# Nanobody variants against a bacterial Tox-PL-2 domain-containing protein

The target was a bacterial Tox-PL-2 domain-containing protein, possibly represented here by a single domain.

Target sequence: MVKLNDSQIYQEISKIVNQFELYQCYECAKAVMQWLTDNKIEGKVIELRTRYHDEDYIISDRIGNDQSITTNGKHYGVEVRGRVFDNLSVEGMTRENWLKDFHCQSEEFIITEVGE

Starting nanobody, numbered sequentially along the chain: QVQLVESGGALVQPGGSLRLSCAASGFTTNPSLSRWYRQAPGKEREWVAGIRYKDGYTSYEDSVKGRFTISRDDARNTVYLQMNSLKPEDTAVYYCAKVYFDSSTRSQNYWGQGTQVTVSS

Backbone model:
């Protein structure tokens, strides 16, 4: 049984998220959570959703173009050991920076933590 | 006809400062966001800073936080990027962009032509 330090955990998660493309944020979050569970590491899924249901378009500062990162107004990341990971970049971010990365027409989001 | 024009790029020594300007003309409404991007030779364009018009909230890429400040002057239809403590890795063409959400399902970006910033000793 090998115990991983934070740096090793982040490296393994980065390998996982790098396998996912745009529009695969939920699948990415599931894969990361499965790996964390398999290794007995705590993590939580963070759902970011536009407040208004007719707002399906979210853009990301990290992506840097006008292409929506979602088709349904929702995006997912996994927070582990103080960093949030998603399918849009290989490096994790602080929760504050992750939440600030996203924009929609109203600029209003609902944040839900989905435990596992 | 809408236009964004960046200015203020120059050659500067490490540790120096520059202020970039993004002058807008032909726009009849404020955007949702103004942003600065930069692109170094052989690299992808990266986001540097943004300002949200709804509440004035500003945000920065980690490597420039504390050194760069985005601001706006609505009377002049101009957005600024104050760059302090410049480093060689800040060398790039800097672009401004304005983002308009024209419906809940789409945004439109308008771009300037860029201004060159070179930081070398």
């Amino acid at each position: 049984m090998v115990k991983l330090n934070d740096s090793q955990i982040y490296q393994e998660i980065s390998k996982i998220v790098n396998q996912f493309e745009l529009y695969q944020c939920y699948e990415c979050a599931k894969a990361v959570m499965q790996w964390l569970t398999d290794n007995k590491i705590e993590g939580k899924v963070i759902e970011l959703r536009t407040r208004y249901h007719d707002e399906d378009y979210i853009i990301s500062d990290r992506i840097g173009n006008d292409q929506s990162i979602t088709t349904n107004g929702k995006h997912y990341g996994v927070e582990v050991r103080g960093r949030v990971f998603d399918n849009l970049s290989v490096e994790g971010m602080t929760r504050e920076n992750w939440l600030k990365d996203f924009h929609c027409q109203s600029e209003e989001f609902i944040i839900t933590e989905v435990g596992e | 006809q809408v236009q964004l024009v960046e200015s203020g790029g120059a050659l500067v020594q490490p540790g120096g400062s520059l202020r970039l300007s993004c002058a807008a003309s032909g726009f009849t409404t404020n955007p949702s966001l103004s942003r600065w991007y930069r692109q170094a030779p052989g690299k992808e364009r990266e986001w540097v800073a943004g300002i949200r018009y709804k509440d004035g909230y500003t945000s920065y890429e980690d490597s420039v936080k504390g050194r760069f400040t985005i601001s706006r002057d609505d009377a002049r239809n101009t957005v600024y990027l104050q760059m302090n403590s410049l480093k060689p890795e800040d060398t790039a063409v800097y672009y401004c962009a304005k983002v308009y959400f024209d419906s809940s399902t789409r945004s439109q970006n308008y771009w300037g032509q860029g201004t060159q910033v070179t930081v070398s000793s």

All structures and effects on binding were computed rather than measured, and are best read as plausible estimates.

## 1. Arg52Phe, Tyr57Glu and Ser59Asp

Combining Arg52Phe, Tyr57Glu and Ser59Asp in CDR2 lowered predicted affinity relative to the starting nanobody, which remained the template. The substitutions made the loop more negative, but neither design had a reliable placement on the target, so no contact could explain the difference.

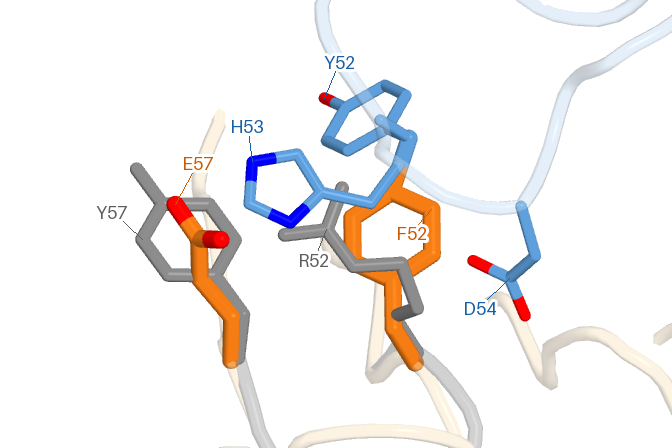
Arg52Phe and Tyr57Glu (old side chains gray, new ones orange) with target Tyr52, His53 and Asp54 (blue), the old binder superimposed on the new pose. Each close-up shows one of several predicted models, with close polar atoms joined by dashes; a bond that most other predictions lack is treated as absent in the text.

## 2. Leu33Gly, Arg52Ser and Ser103Glu

The variant carrying Leu33Gly in CDR1, Arg52Ser in CDR2 and Ser103Glu in CDR3 came out behind in the prediction and was set aside. It trimmed two large side chains and added a negative charge, but its position on the target was too uncertain to interpret.

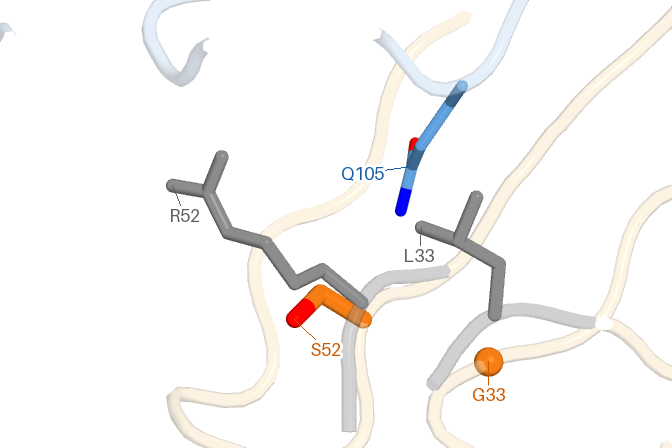
Arg52Ser and Leu33Gly with target Gln105, the old binder superimposed on the new pose.

## 3. Tyr57Leu, Ser103Leu and Ser107Gly

With Tyr57Leu in CDR2 and Ser103Leu and Ser107Gly in CDR3, the modelled interaction got weaker. Each substitution removed a hydroxyl group, though without a well-defined complex the result could not be traced to lost hydrogen bonds. The template was unchanged.

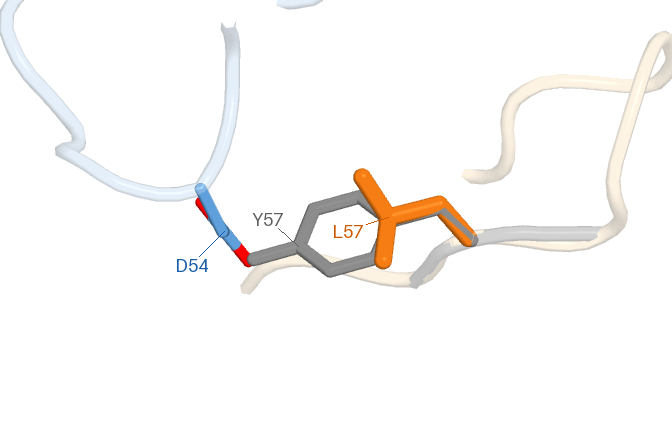
Tyr57Leu with target Asp54, the old binder superimposed on the new pose.

## 4. Arg35Tyr, Arg52Gly and Tyr57Thr

Arg35Tyr in CDR1, together with Arg52Gly and Tyr57Thr in CDR2, was predicted to be harmful. Removing two arginines may have reduced attraction to this acidic target, but there were no dependable contacts to support that inference. The starting nanobody was retained.

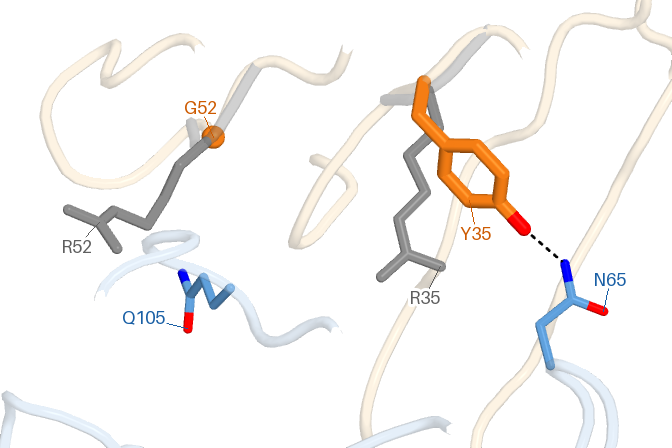
Arg35Tyr and Arg52Gly with target Asn65 and Gln105, the old binder superimposed on the new pose.

## 5. Thr105Tyr and Ser107Ala

The CDR3 substitutions Thr105Tyr and Ser107Ala gave much higher predicted affinity. The nanobody now adopted a defined position, largely against target loops. Its Tyr105 hydrogen-bonded to target Asp54 and lay against Asp54, Glu55 and Gln105, while its Ala107 nestled against target Tyr57, Ile59 and Asp66.

Tyrosine offers more reach and surface than threonine, and alanine probably suited its partly nonpolar surroundings better than serine. Their contributions could not be separated, and both were carried forward in the new template.

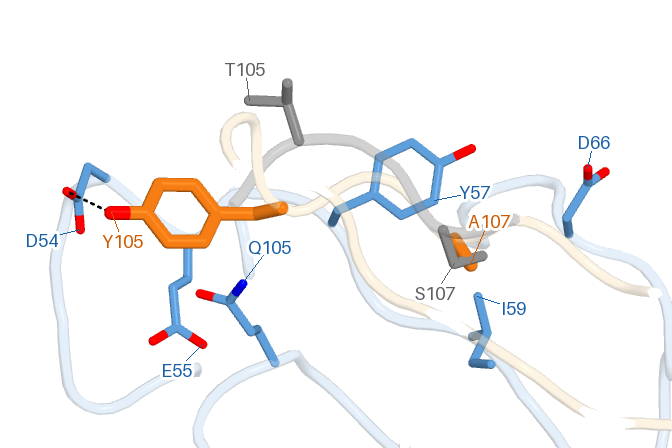
Thr105Tyr and Ser107Ala with target Asp54, Glu55, Tyr57, Ile59, Asp66 and Gln105.

## 6. Arg52Glu, Tyr57Glu and Asn109Gln

Arg52Glu and Tyr57Glu in CDR2, with Asn109Gln in CDR3, were predicted to stabilize the complex. Like the asparagine before it, Gln109 hydrogen-bonded to the backbone of target Gly64 and contacted Asp66. The longer residue also reached target Asn65, and its backbone bonded to Asp66. Elsewhere, binder Arg35 gained a hydrogen bond to the backbone of target Ser60, although some CDR3 contacts with target Gln105 and Ile59 were lost.

The CDR2 changes looked less favorable. Glu52 hydrogen-bonded to target His103 but replaced a salt bridge to Glu107 with a close approach of like charges. Glu57 lost the tyrosine's hydrogen bond and packing with target Lys100. The gains at binder Gln109 and Arg35 may have outweighed these costs. All three substitutions entered the template.

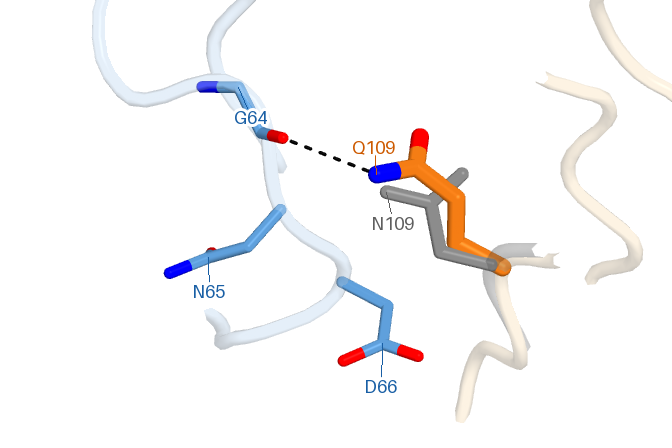
Asn109Gln with target Gly64, Asn65 and Asp66.

## 7. Leu33Phe and Ser104Arg

Introducing Leu33Phe in CDR1 and Ser104Arg in CDR3 made the modelled interaction far weaker. In the template, Leu33 rested against target His103, and Ser104 had no consistent partner. The variant could not be placed reliably. A rigid phenyl ring may have crowded the histidine, or the long arginine may have disturbed CDR3. Neither substitution was kept.

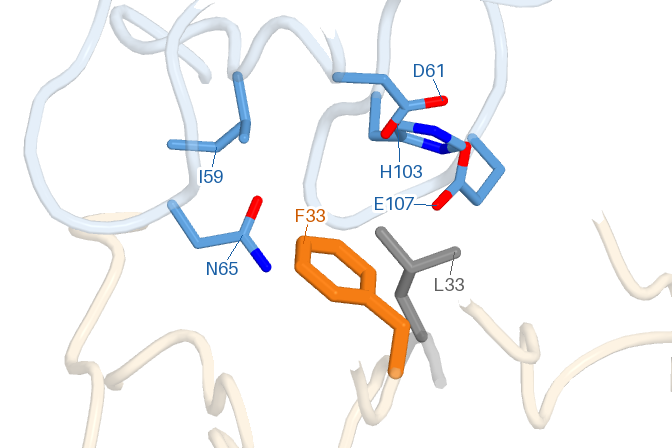
Leu33Phe with target Ile59, Asp61, Asn65, His103 and Glu107.

## 8. Val99Trp and Gln109Tyr

The CDR3 pair Val99Trp and Gln109Tyr came out far behind the template in the prediction and was dropped. Val99 had made a nonpolar contact with target Ile59, and Gln109 had engaged the target loop from Gly64 to Asp66. With aromatic rings at both positions, the binding geometry became uncertain, possibly because tryptophan needed too much room or tyrosine could not reproduce the amide's hydrogen bond.

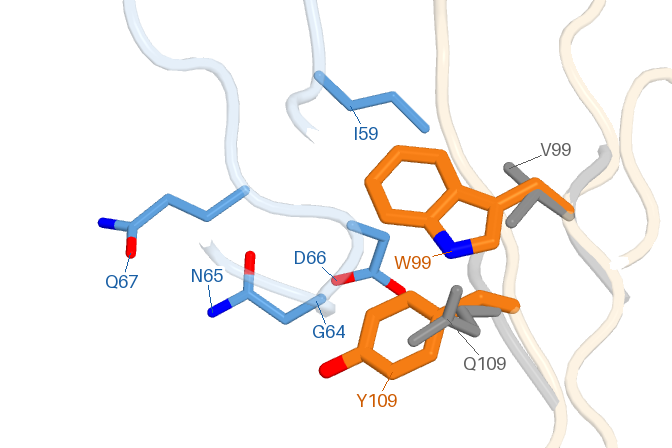
Gln109Tyr and Val99Trp with target Ile59, Gly64, Asn65, Asp66 and Gln67, the variant overlaid on the template's pose.

## 9. Arg35Ser, Lys54Asp and Thr58Tyr

With Arg35Ser in CDR1 and Lys54Asp and Thr58Tyr in CDR2, predicted affinity was much lower. Binder Arg35 and Lys54 had formed salt bridges with target Asp61 and Glu108, respectively, and hydrogen bonds to the target backbone at Ser60 and Ser106. Thr58 had only grazed target Lys100.

Removing one positive charge and reversing another plausibly spoiled the match to these acidic loops, although the new tyrosine may also have contributed. No well-defined complex emerged, and the template stood.

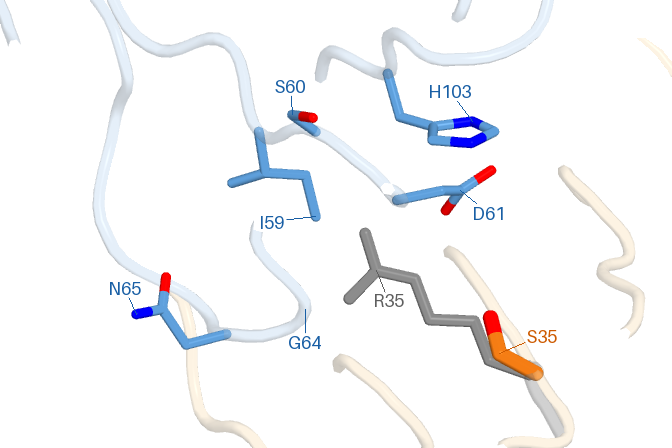
Arg35Ser with target Ile59, Ser60, Asp61, Gly64, Asn65 and His103, the variant overlaid on the template's pose.

## 10. Val99Ile and Ser104Tyr

Val99Ile and Ser104Tyr, both in CDR3, were predicted to destabilize the complex severely and were not retained. Isoleucine added just one carbon to the side chain that had contacted target Ile59, whereas tyrosine added a ring where serine had made no lasting contact. Either increase in bulk could have disrupted the fit, but the variant's placement was too doubtful to show how.

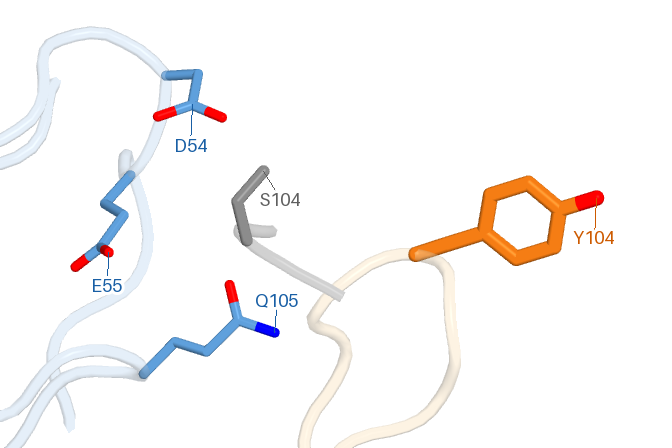
Ser104Tyr with target Asp54, Glu55 and Gln105, the variant overlaid on the template's pose.

## 11. Ser59Glu, Ala107Tyr and Gln109Lys

Ser59Glu in CDR2, combined with Ala107Tyr and Gln109Lys in CDR3, was predicted to be very harmful. All three positions had been at the interface: Ser59 against target Lys100, Ala107 against target Tyr57 and Asp66, and Gln109 along target Gly64 to Asp66. Although glutamate and lysine offered charges complementary to those neighbors, the variant lacked a dependable orientation. Shape and hydrogen-bond geometry may have mattered more than charge here. The template was kept.

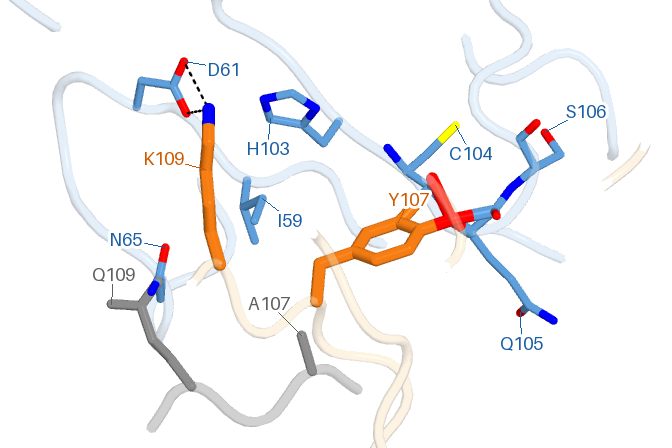
Ala107Tyr and Gln109Lys with target Ile59, Asp61, Asn65, His103, Cys104, Gln105 and Ser106.

## 12. Phe101Gln and Ser103Asn

After the CDR3 substitutions Phe101Gln and Ser103Asn, the modelled interaction was much weaker. Binder Phe101 had bridged two target loops, contacting Ile59 on one and His103, Cys104 and Gln105 on the other. Binder Ser103 had no regular contact, so loss of the aromatic ring was the likelier cause, though it was not tested alone. The variant had no clear binding geometry and was discarded.

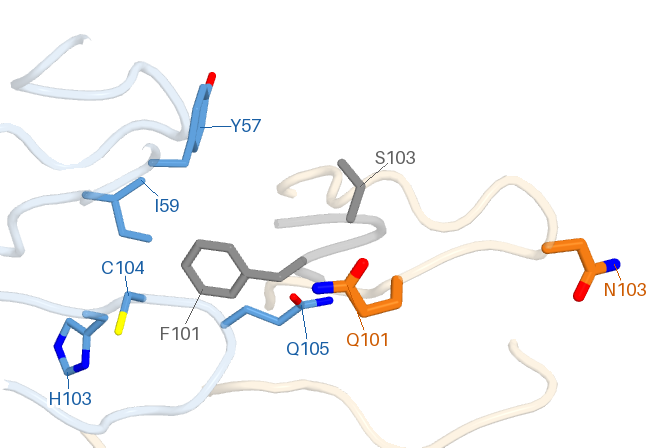
Phe101Gln and Ser103Asn with target Tyr57, Ile59, His103, Cys104 and Gln105, the variant overlaid on the template's pose.

## 13. Glu52Arg

The single CDR2 substitution Glu52Arg, a return to the starting residue, raised predicted affinity. Arginine gave up the hydrogen bond to target His103 but still lay against His103 and Glu107, and it formed a salt bridge with the latter. Binder Glu57 also gained a salt bridge to target Lys100.

Exchanging repulsion for attraction probably explained the gain, suggesting that variant 6 had improved despite its Glu52. This variant became the template.

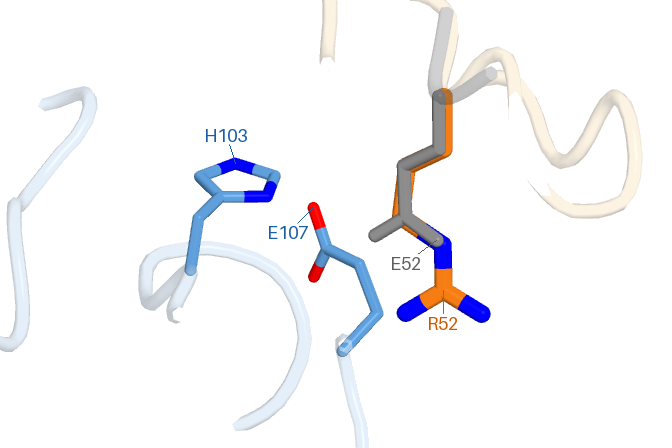
Glu52Arg with target His103 and Glu107.

## 14. Ser104Tyr, Tyr105Leu and Ala107Tyr

A variant with Ser104Tyr, Tyr105Leu and Ala107Tyr in CDR3 fell far behind in the prediction. In the current template, unlike the previous one, Ser104 was closely engaged: it lay against target Asp54 and Glu55, hydrogen-bonded to the Asp54 backbone, and used its own backbone to bond with target Asp56 and Gln105. Tyr104 maintained none of this.

Binder Tyr105 had by now only brushed target Tyr57, and Leu105 made similarly light contacts. Tyr107 traded alanine's contact with target Tyr57 for packing against Ile59 and Cys104 and hydrogen bonds to the Cys104 and Gln105 backbone, while binder Phe101 lost contact with target His103. The new interactions apparently did not offset the losses, and the template stayed.

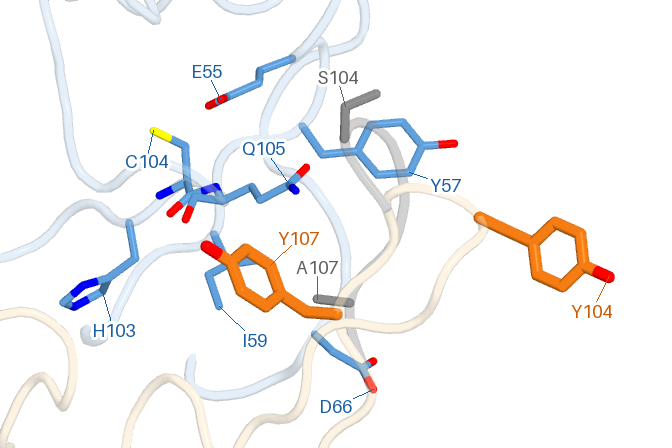
Ala107Tyr and Ser104Tyr with target Glu55, Tyr57, Ile59, Asp66, His103, Cys104 and Gln105.

## 15. Lys54Leu, Arg106Trp and Gln109Ala

Lys54Leu in CDR2, with Arg106Trp and Gln109Ala in CDR3, sharply lowered predicted affinity. Leu54 touched target Glu107 but lacked lysine's salt bridge to Glu108 and hydrogen bond to the Ser106 backbone. Ala109 lost the bonds to target Gly64 and Asp66 and scarcely reached that loop. Trp106, like the arginine it replaced, made only glancing contact.

The lost polar interactions probably dominated, despite an added hydrogen bond from binder Ser104 to target Gln105. None of the substitutions was adopted.

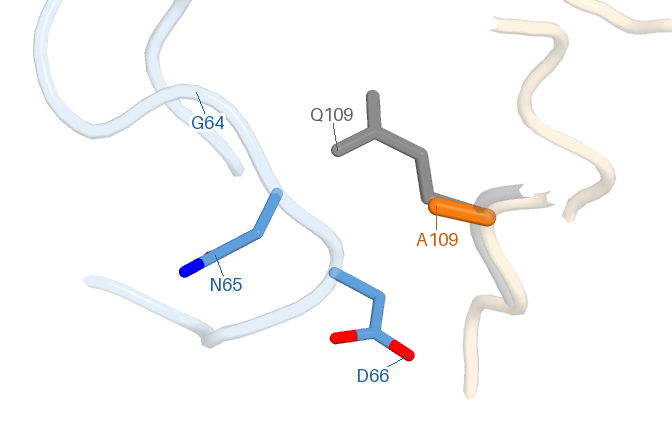
Gln109Ala with target Gly64, Asn65 and Asp66.

## 16. Asp102Ser and Ser104Thr

Asp102Ser and Ser104Thr in CDR3 were predicted to be harmless, leaving the variant about level with the template. Binder residue 102 only skimmed target Gln105 in either form. Thr104 lost the backbone bond to that glutamine but preserved serine's interactions with target Asp54, Glu55 and Asp56, consistent with a site suited to small hydroxyl-bearing residues. The template was retained.

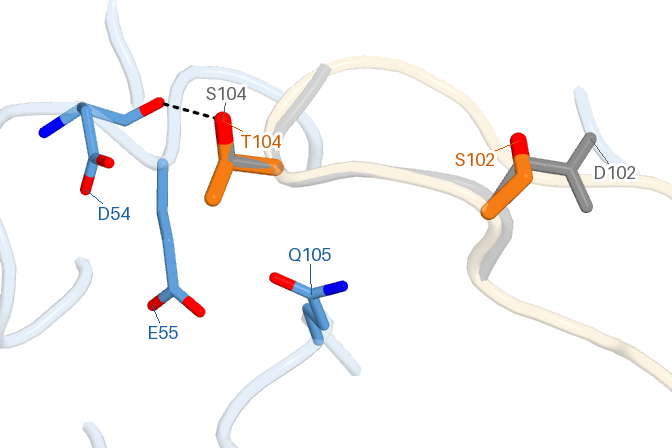
Ser104Thr and Asp102Ser with target Asp54, Glu55 and Gln105.

## Final design

Variant 13 ranked highest, with predicted affinity far above that of the start and a confidently modelled interface. It carried Tyr57Glu, Thr105Tyr, Ser107Ala and Asn109Gln.

Final sequence: QVQLVESGGALVQPGGSLRLSCAASGFTTNPSLSRWYRQAPGKEREWVAGIRYKDGETSYEDSVKGRFTISRDDARNTVYLQMNSLKPEDTAVYYCAKVYFDSSYRAQQYWGQGTQVTVSS

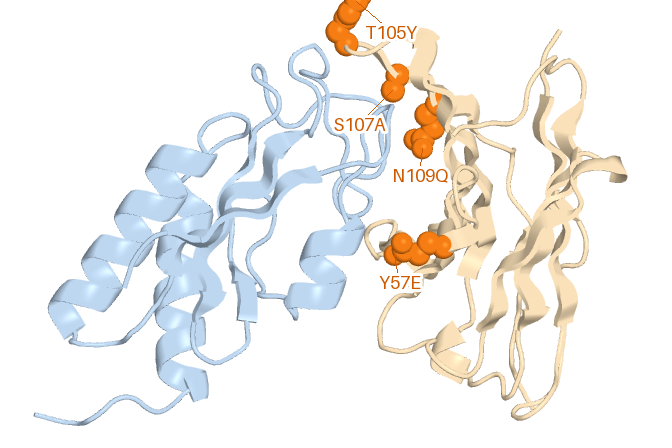
The whole final complex, with the target pale blue, the binder pale orange and side chains that differ from the start as orange spheres.

## What the predictions favored

The predictions favored positive side chains facing the target's acidic loops: binder Arg35, Arg52 and Lys54 paired with target Asp61, Glu107 and Glu108, respectively. Binder Glu57 supplied the opposite charge for the target's helical Lys100. Only position 52 was tested alone, so the other preferences were inferred from contacts and combined substitutions.

The favored nonpolar surface placed the binder's aromatic Phe101 and compact Val99 against target Ile59, its Leu33 against target His103, and its small Ala107 against target Tyr57. Hydrogen bonds to the target backbone came from serine or threonine at binder position 104 and glutamine at 109. The unvaried framework also contributed, with Tyr37, Arg45 and Trp47 meeting the target around Asp61 and Gly64, and binder Asp62 and Lys65 bonding to target Asn97.

The predictions argued against glutamate at binder position 52. They also disfavored combinations that removed the positive charges at 35 or 54, replaced Phe101 or Gln109, or introduced bulky side chains at 33, 99, 104 or 107.